# Shaping a minibinder for a bacterial cytidine deaminase

Target sequence: MTEPTLDDYKTLLAAAEAVKERAYAPYSRFRVGAAVLAKSGVSYSGCNVENVSFGLTLCAERVALASAVAAGEREFLAVAIATDKDEPVSPCGACRQVLAEFGGDMVVVLPGKNGPTLRPLDSLLPSGFGPADLPPPGGAPPPKE

Starting binder sequence: SITRLVQRKFPGYARIASSRVQRLLELADDPDLSNEENRNFIVHRLRKLKREASGEERALIQEAIKAVKAAQ

In silico complex, binder last:
């Protein structure tokens, strides 16, 4: 799979919506579901798993990505994000960077009024122009928090 | 439609445009994606593909970008 169709994006967003219902969010009461679409065409879902120590909370996007990597996936086309809000909610800065490790070409798929809202992941990265703005080549260490 | 406009300017469209470019123009013509934010996404992706392309495909992508922006 090289370029997803609209139906692929809609299916991915529906998967994110479904897994959102399983979120563990007793502290924020804010549920998030995510689904990543691998180049293989297989999708992997995750939801937020909160911790009383907020620095240990796992975001939905990270859980979905980690599941895909554990299954052997290394190349991703899209990530869909669904929340309890009706309007689109972009990934947070830390999750943007974690996703960007696997390619800034990834499409962020969000809810919209008539259909999904699509955003390129690399347009959501907050850094100014510089040599490290793109995902590093394999083997690069993760950025500090 | 945007695809038809580009096909008129480039009669060899099916040969010239990569499958990635063709897919993006199909998204651009989809009424469920008919908003400014999705047009901006499509323009962004076309610009990236333009940097990788050469010859007739590069020219085709340039016209496609103009057409998508004009649909606003």
């Amino acid at each position: 799979m090289t370029e997803p169709t609209l139906d692929d994006y809609k299916t991915l967003l529906a998967a994110a919506e479904a897994v959102k219902e399983r979120a563990y969010a007793p502290y924020s009461r804010f549920r998030v579901g995510a689904a990543v679409l691998a180049k293989s065409g297989v999708s992997y879902s995750g939801c937020n798993v909160e911790n009383v120590s907020f620095g240990l909370t796992l975001c939905a996007e990270r859980v979905a990505l980690a599941s895909a990597v554990a299954a052997g996936e290394r190349e991703f086309l899209a990530v869909a994000i669904a929340t309890d809000k009706d309007e689109p909610v972009s990934p947070c800065g830390a999750c943007r960077q974690v996703l960007a490790e696997f390619g800034g070409d990834m499409v962020v798929v969000l809810p919209g009024k008539n259909g999904p809202t699509l955003r390129p992941l690399d347009s959501l990265l907050p850094s100014g122009f510089g040599p490290a703005d793109l995902p590093p080549p394999g083997g690069a260490p993760p950025p500090k928090e | 439609s945007i695809t038809r406009l580009v096909q008129r300017k480039f009669p060899g469209y099916a040969r010239i445009a990569s499958s990635r470019v063709q897919r993006l123009l199909e998204l651009a013509d989809d009424p469920d994606l008919s908003n400014e934010e999705n047009r901006n996404f499509i323009v962004h992706r076309l610009r990236k593909l333009k940097r990788e392309a050469s010859g007739e495909e590069r020219a085709l992508i340039q016209e496609a970008i103009k057409a998508v922006k004009a649909a606003q």

The target is a bacterial cytidine deaminase, and the site on it has two parts. One lies near the N-terminus, where Glu3 and Thr5 lead into a helix bearing Leu6 and Tyr9. The other centres on the strand from Thr117 to Pro120, flanked by Pro116, Val107 and the acidic Asp105 and Asp122.

The 72-residue binder meets the N-terminal part with Arg23, Leu27 and Asp30 of its helix 2. A loop leads on to helix 3, which presents Glu37, Asn38, Phe41, His44, Arg45 and Lys48 to the strand and its surroundings. All the complexes here are computer models, and every outcome is a prediction drawn from them rather than a measurement. Each step mutates the current lead, the best design up to that point.

## Helix 3 along the target strand

Step 1 combines His44Arg, Lys48Arg and Gln72Lys, and the predicted affinity trails that of the starting design. Originally, binder His44 rests on target Pro120 and hydrogen bonds to Asp122, while binder Lys48 pairs with target Asp105 and Asp122. Binder Gln72 makes no lasting contact. Arginines might seem suited to this acidic patch, but the mutant cannot be placed reliably on the target, and no single mutation can be blamed.

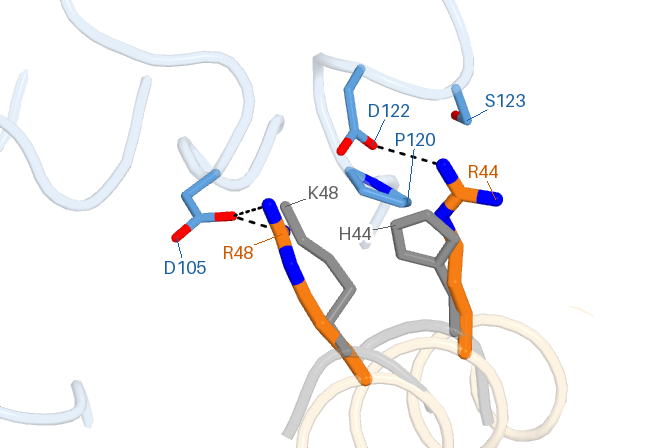
His44Arg and Lys48Arg near target Asp105, Pro120 and Asp122, with old side chains in gray, new ones in orange and target residues in blue. Dashes in these pictures mark polar contacts in a single prediction; a bond that most other predictions lack is treated as absent in the text.

In step 2, introducing Phe41Trp severely impairs predicted binding. The binder's Phe41 lies against target Val107, Leu118, Arg119 and Pro120, whose hydrocarbon portions suit a nonpolar ring. The model finds no dependable arrangement with tryptophan, so the larger indole may not fit this surface.

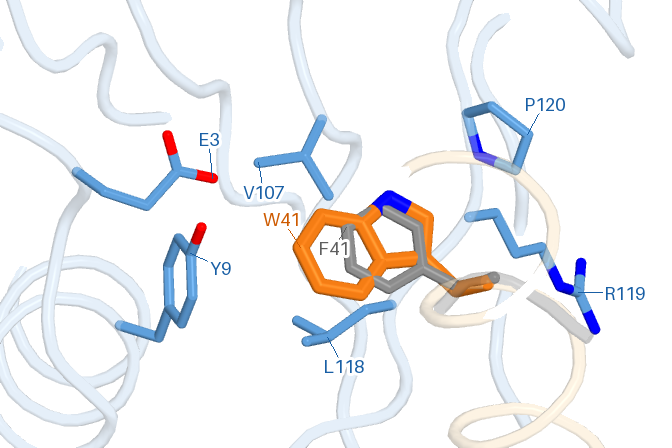
Phe41Trp among target Val107, Leu118, Arg119 and Pro120.

Step 3 is Asn38Gly, which makes the modelled interaction weaker than the current lead's. The binder's Asn38 hydrogen bonds to the backbone of target Pro116 and Leu118, a natural role for an amide that both donates and accepts. The mutant's position is uncertain, but glycine has no side chain to make these bonds and may also loosen the helix.

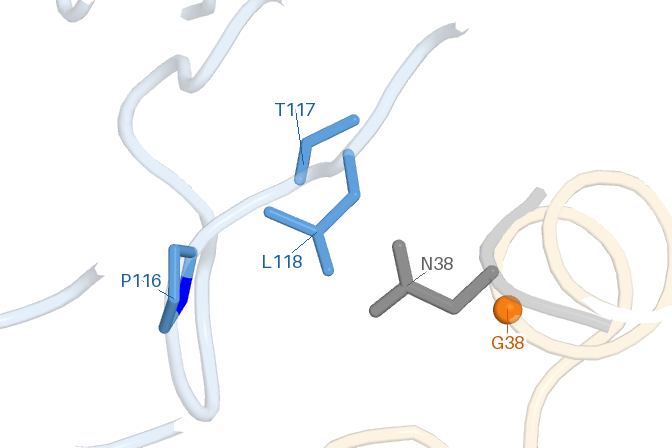
Asn38Gly beside target Pro116, Thr117 and Leu118.

Step 4 evaluates His44Arg alone, which hurts predicted binding. The arginine stays on target Pro120, reaches Ser123 and turns the hydrogen bond with Asp122 into a salt bridge. Binder Arg23 and Glu37 also gain packing, on target Pro4 and Arg119 respectively. However, binder Lys48 loses its own salt bridge to Asp122, which suggests that the neighbouring cations compete for the same carboxylate.

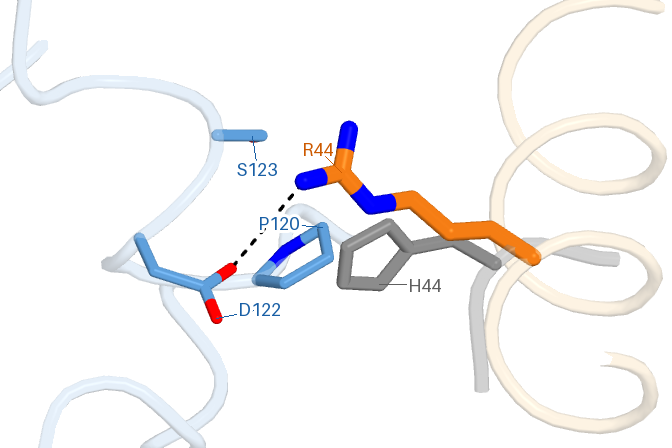
His44Arg with target Pro120, Asp122 and Ser123.

In step 5, the computed affinity conferred by Asn38Tyr falls far behind that of the current lead. A bulky ring replaces the amide that bonded to the target backbone, and no trustworthy complex emerges. Since both glycine and tyrosine fare poorly, the position appears to depend on the reach and bonding pattern of asparagine.

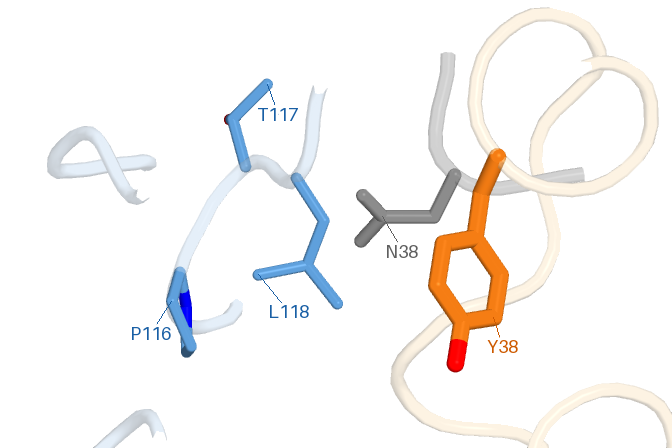
Asn38Tyr beside target Pro116, Thr117 and Leu118.

Introduced together in step 6, Arg23Tyr, Phe41Tyr and Arg45Lys impair predicted binding. In the current lead, binder Arg23 touches target Glu3 and Thr5 and hydrogen bonds to the Glu3 backbone, while binder Arg45 bonds to the backbone of target Asp105. The mutations replace both donors and add a hydroxyl to the ring at 41. With the binding geometry unresolved, their effects cannot be separated, and the starting design remains the lead.

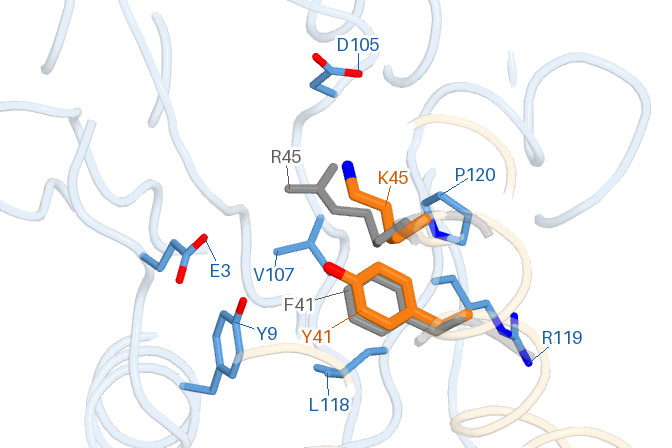
Phe41Tyr and Arg45Lys with target Asp105, Val107, Leu118 and Pro120.

## Helix 2 and the target's N-terminus

In step 7, Asp30Glu makes the predicted interaction stronger relative to the current lead, and it is carried forward. Either acid lies against target Leu6, but glutamate offers an extra methylene. New packing appears nearby, between binder Leu27 and target Tyr9 and between binder Leu33 and target Leu118. The gain may therefore come from how the whole segment seats itself.

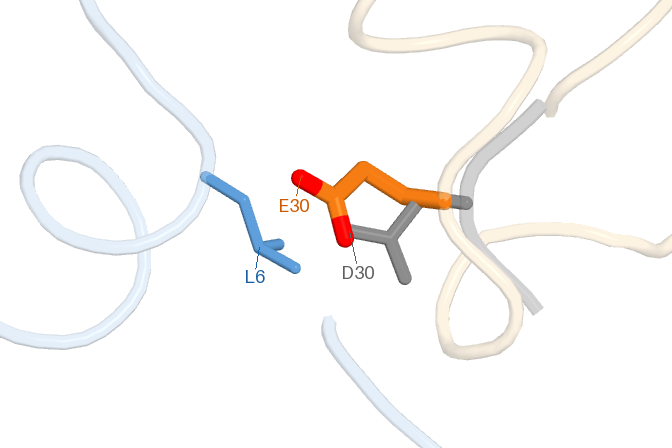
Asp30Glu against target Leu6.

Step 8 tests Arg23Leu, which hurts modelled binding. Leucine still touches target Glu3 but cannot hydrogen bond to its backbone as arginine does, and binder Leu27 loses contact with target Tyr9. A long, positively charged side chain seems the better partner for this acidic end of the target.

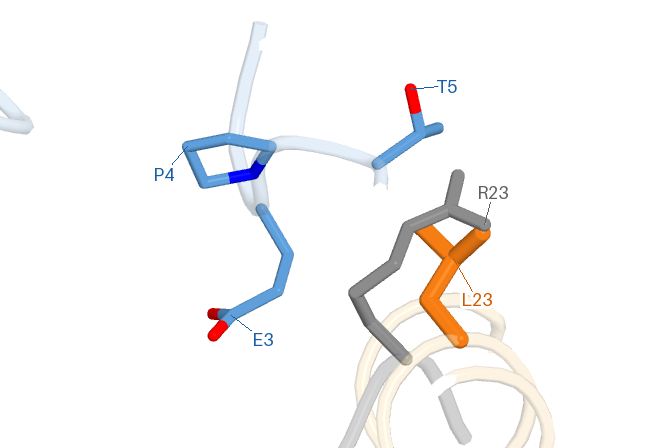
Arg23Leu near target Glu3, Pro4 and Thr5.

## The charged rim of the site

Step 9 brings together Glu30Lys, Glu37Asn and His44Arg, and the predicted affinity trails that of the current lead by a wide margin. The set reverses the charge beside target Leu6, removes the acid that pairs with target Arg119 and puts arginine next to target Asp122 again. The model does not settle on a binding mode. His44Arg was unfavourable alone, but the share of each mutation here is unknown.

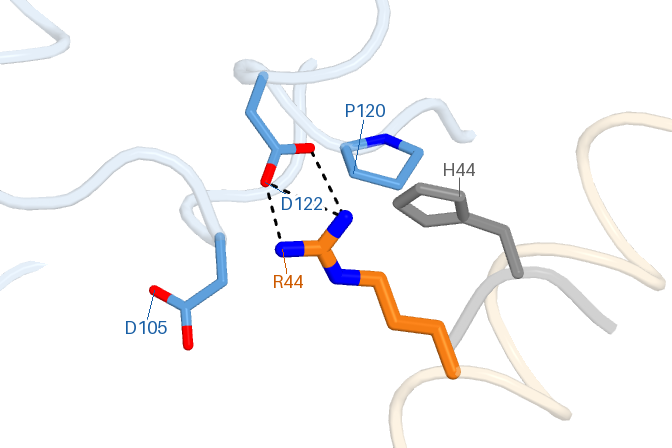
His44Arg with target Asp105, Pro120 and Asp122.

When introduced in step 10, His44Tyr improves predicted binding and joins the lead. Like histidine, tyrosine rests on target Pro120 and hydrogen bonds to Asp122, but it also packs against Asp122 and Ser123. Aromatic rings sit well on proline, and this one probably covers more surface without placing a rival positive charge beside binder Lys48.

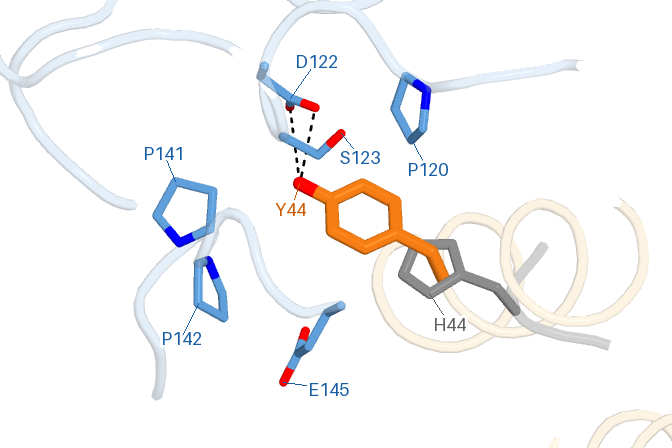
His44Tyr with target Pro120, Asp122 and Ser123.

## Around target Leu6

Step 11, Pro31Val, strengthens the computed interaction relative to the current lead and is kept. The proline in the binder's loop has no persistent contact, and valine only grazes target Leu6 and Leu118. Its neighbours change more: binder Asp32 moves from target Lys10 to Asn114, and binder Asn35 gains a hydrogen bond to target Thr117. Binder Arg23 gives up target Thr5 and its bond to the Glu3 backbone. Releasing the backbone from proline's constraint plausibly lets the loop settle differently.

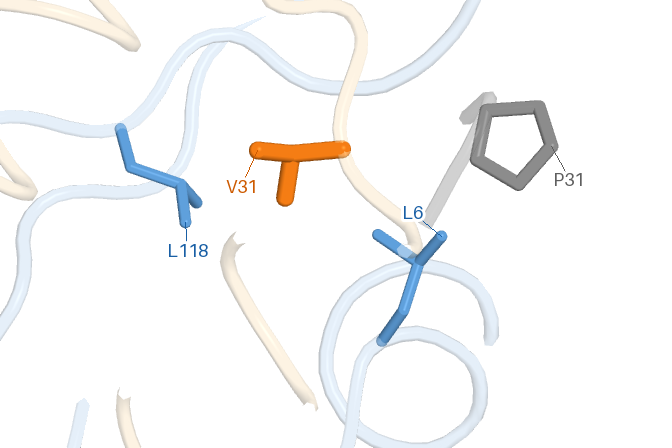
Pro31Val near target Leu6 and Leu118, with the previous binder superimposed on the new pose.

Step 12 evaluates Leu27Asn, which hurts predicted binding. The binder's leucine lies against target Leu6 and Tyr9. Asparagine instead hydrogen bonds to the backbone of target Pro4 and Leu6, and both it and binder Arg23 touch target Thr5. These polar bonds, which must compete with water, apparently do not repay the lost hydrophobic packing.

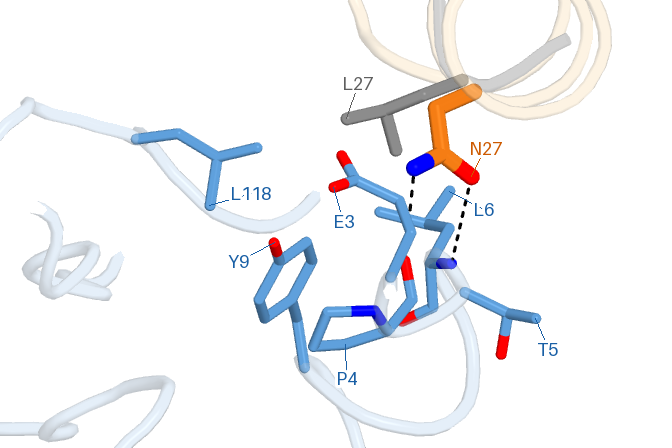
Leu27Asn among target Pro4, Thr5, Leu6 and Tyr9.

## The strand and its neighbouring loop

Step 13 combines Glu37Asn, Tyr44Phe and Arg45Glu, and the predicted affinity roughly equals that of the current lead. Binder Asn37 touches target Thr117 and Arg119 without the former salt bridge, and binder Phe44 touches target Pro120 and Asp122 without the hydrogen bond. Binder Arg45, by now paired with target Glu3, becomes a glutamate with no stable partner. Either these polar links contribute little or the mutations offset one another. The set is not adopted.

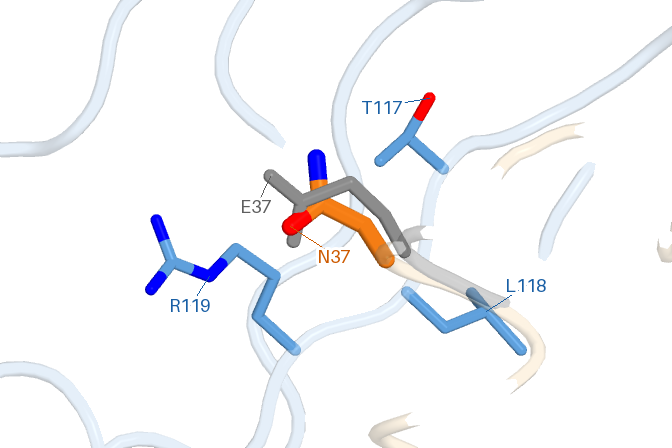
Glu37Asn beside target Thr117, Leu118 and Arg119.

Introduced alone in step 14, Phe41Tyr has essentially no effect on predicted binding, and phenylalanine stays. Both rings cover target Val107, Leu118, Arg119 and Pro120. The surface seems to accept an added hydroxyl, whereas the broader fused ring of tryptophan fared badly in the starting design.

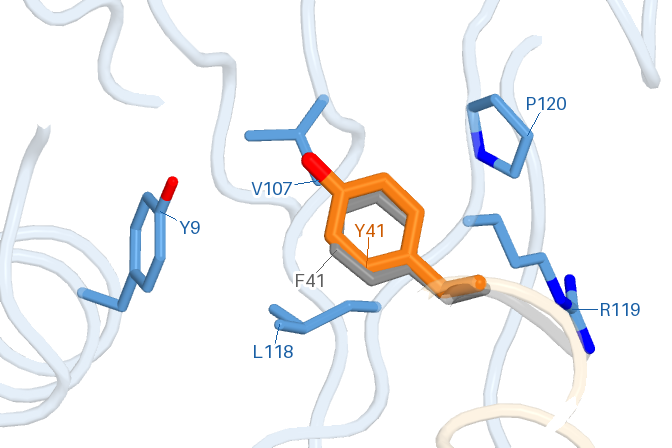
Phe41Tyr among target Val107, Leu118, Arg119 and Pro120.

In step 15, Asp32His makes the modelled interaction far weaker than the current lead's. Histidine keeps the aspartate's contact with target Asn114 and even adds a hydrogen bond to that residue's backbone. The contacts do not explain the loss, although the aspartate may matter for the charge or shape of the binder's loop.

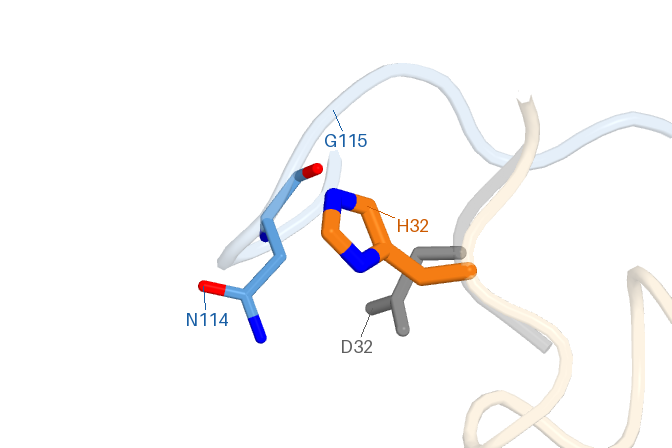
Asp32His next to target Asn114 and Gly115.

Step 16 evaluates Glu30Asp, Glu37Asp and Arg45Met, which together help predicted binding and are all carried forward. Binder position 30 returns to aspartate and still touches target Leu6. Binder Asp37 preserves the contact with target Thr117 and the salt bridge to Arg119, while Met45 gives up the bridge to target Glu3 and finds no regular partner. Shorter acids may lose less freedom on binding, but no new contact accounts for the gain, and no one mutation can be credited.

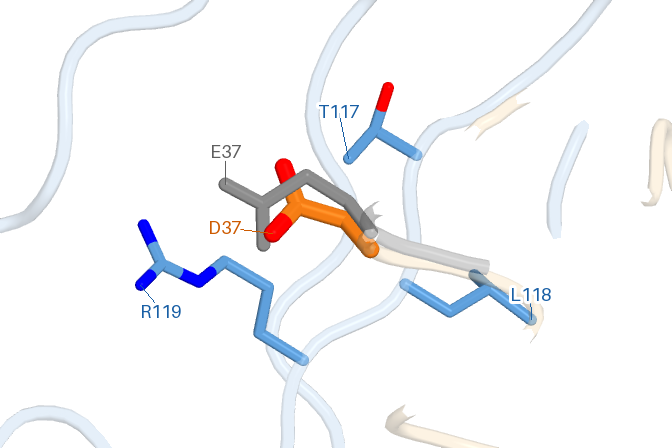
Glu37Asp beside target Thr117, Leu118 and Arg119.

## Helix 2 opposite target Glu3

In step 17, the predicted affinity conferred by Arg23Lys about matches that of the current lead, so arginine is retained. Both side chains lie against target Glu3, and lysine adds a salt bridge with it to no evident benefit. Taken with the leucine result, this suggests that either long cation will serve.

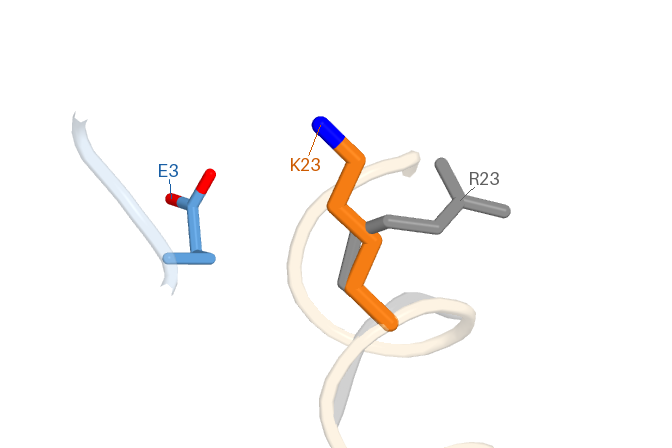
Arg23Lys facing target Glu3.

When introduced in step 18, Leu27Lys greatly impairs predicted binding. Lysine forms a salt bridge with target Glu3 and a hydrogen bond to the Pro4 backbone, but the leucine's packing on target Leu6 and Tyr9 is gone. As with asparagine, polar contacts seem a poor exchange for covering this hydrophobic patch.

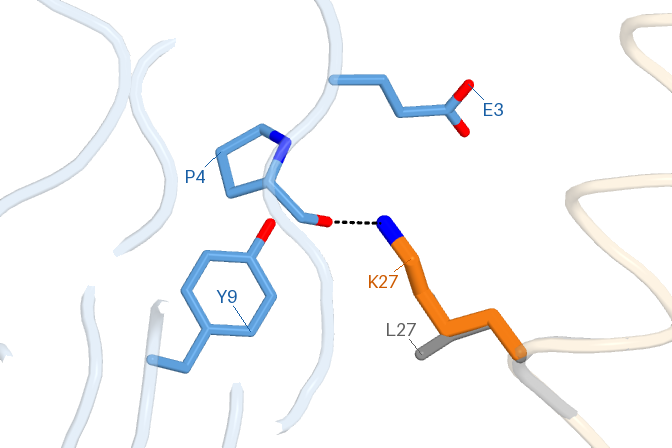
Leu27Lys near target Glu3, Pro4 and Tyr9, with the previous binder superimposed on the new pose.

## The interface as a whole

The best design is the lead from step 16, which differs from the start by Pro31Val, Glu37Asp, His44Tyr and Arg45Met. It is predicted to bind far better than the starting design, and its interface is modelled with confidence.

Final binder sequence: SITRLVQRKFPGYARIASSRVQRLLELADDVDLSNEDNRNFIVYMLRKLKREASGEERALIQEAIKAVKAAQ

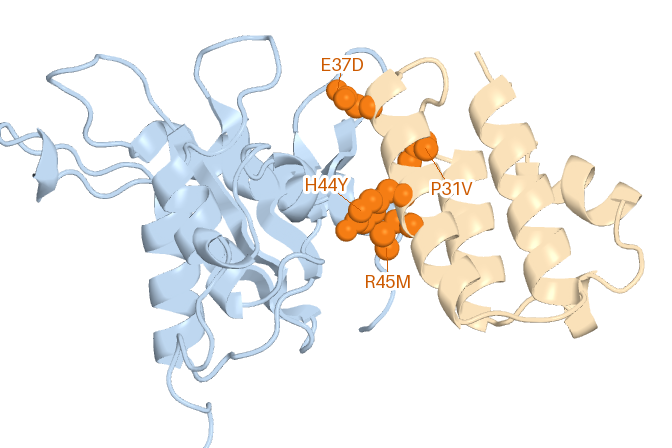
The final complex, with the target in pale blue, the binder in pale orange and the side chains that differ from the start as orange spheres.

The predictions favour a binder that covers both nonpolar patches and hydrogen bonds to the strand's backbone. That means a leucine at binder position 27 against target Leu6 and Tyr9, a phenylalanine or tyrosine at 41 over target Val107 and Leu118 to Pro120, and an asparagine at 38 for the backbone of target Pro116 and Leu118.

Around this core, they favour tyrosine at binder position 44 on target Pro120, with phenylalanine tolerated in one combination, and arginine or lysine at 23 beside target Glu3. The binder's loop does better with valine than proline at 31, and with aspartate than histidine at 32. The best model also pairs binder Asp37 with target Arg119 and binder Lys48 with target Asp105, although neither position was changed alone.

The changes to avoid in the binder are polar or charged residues at 27, glycine or a bulky ring at 38, tryptophan at 41, leucine at 23 and arginine at 44 beside Lys48. In these predictions, an added hydrogen bond or salt bridge does not make up for lost hydrophobic packing.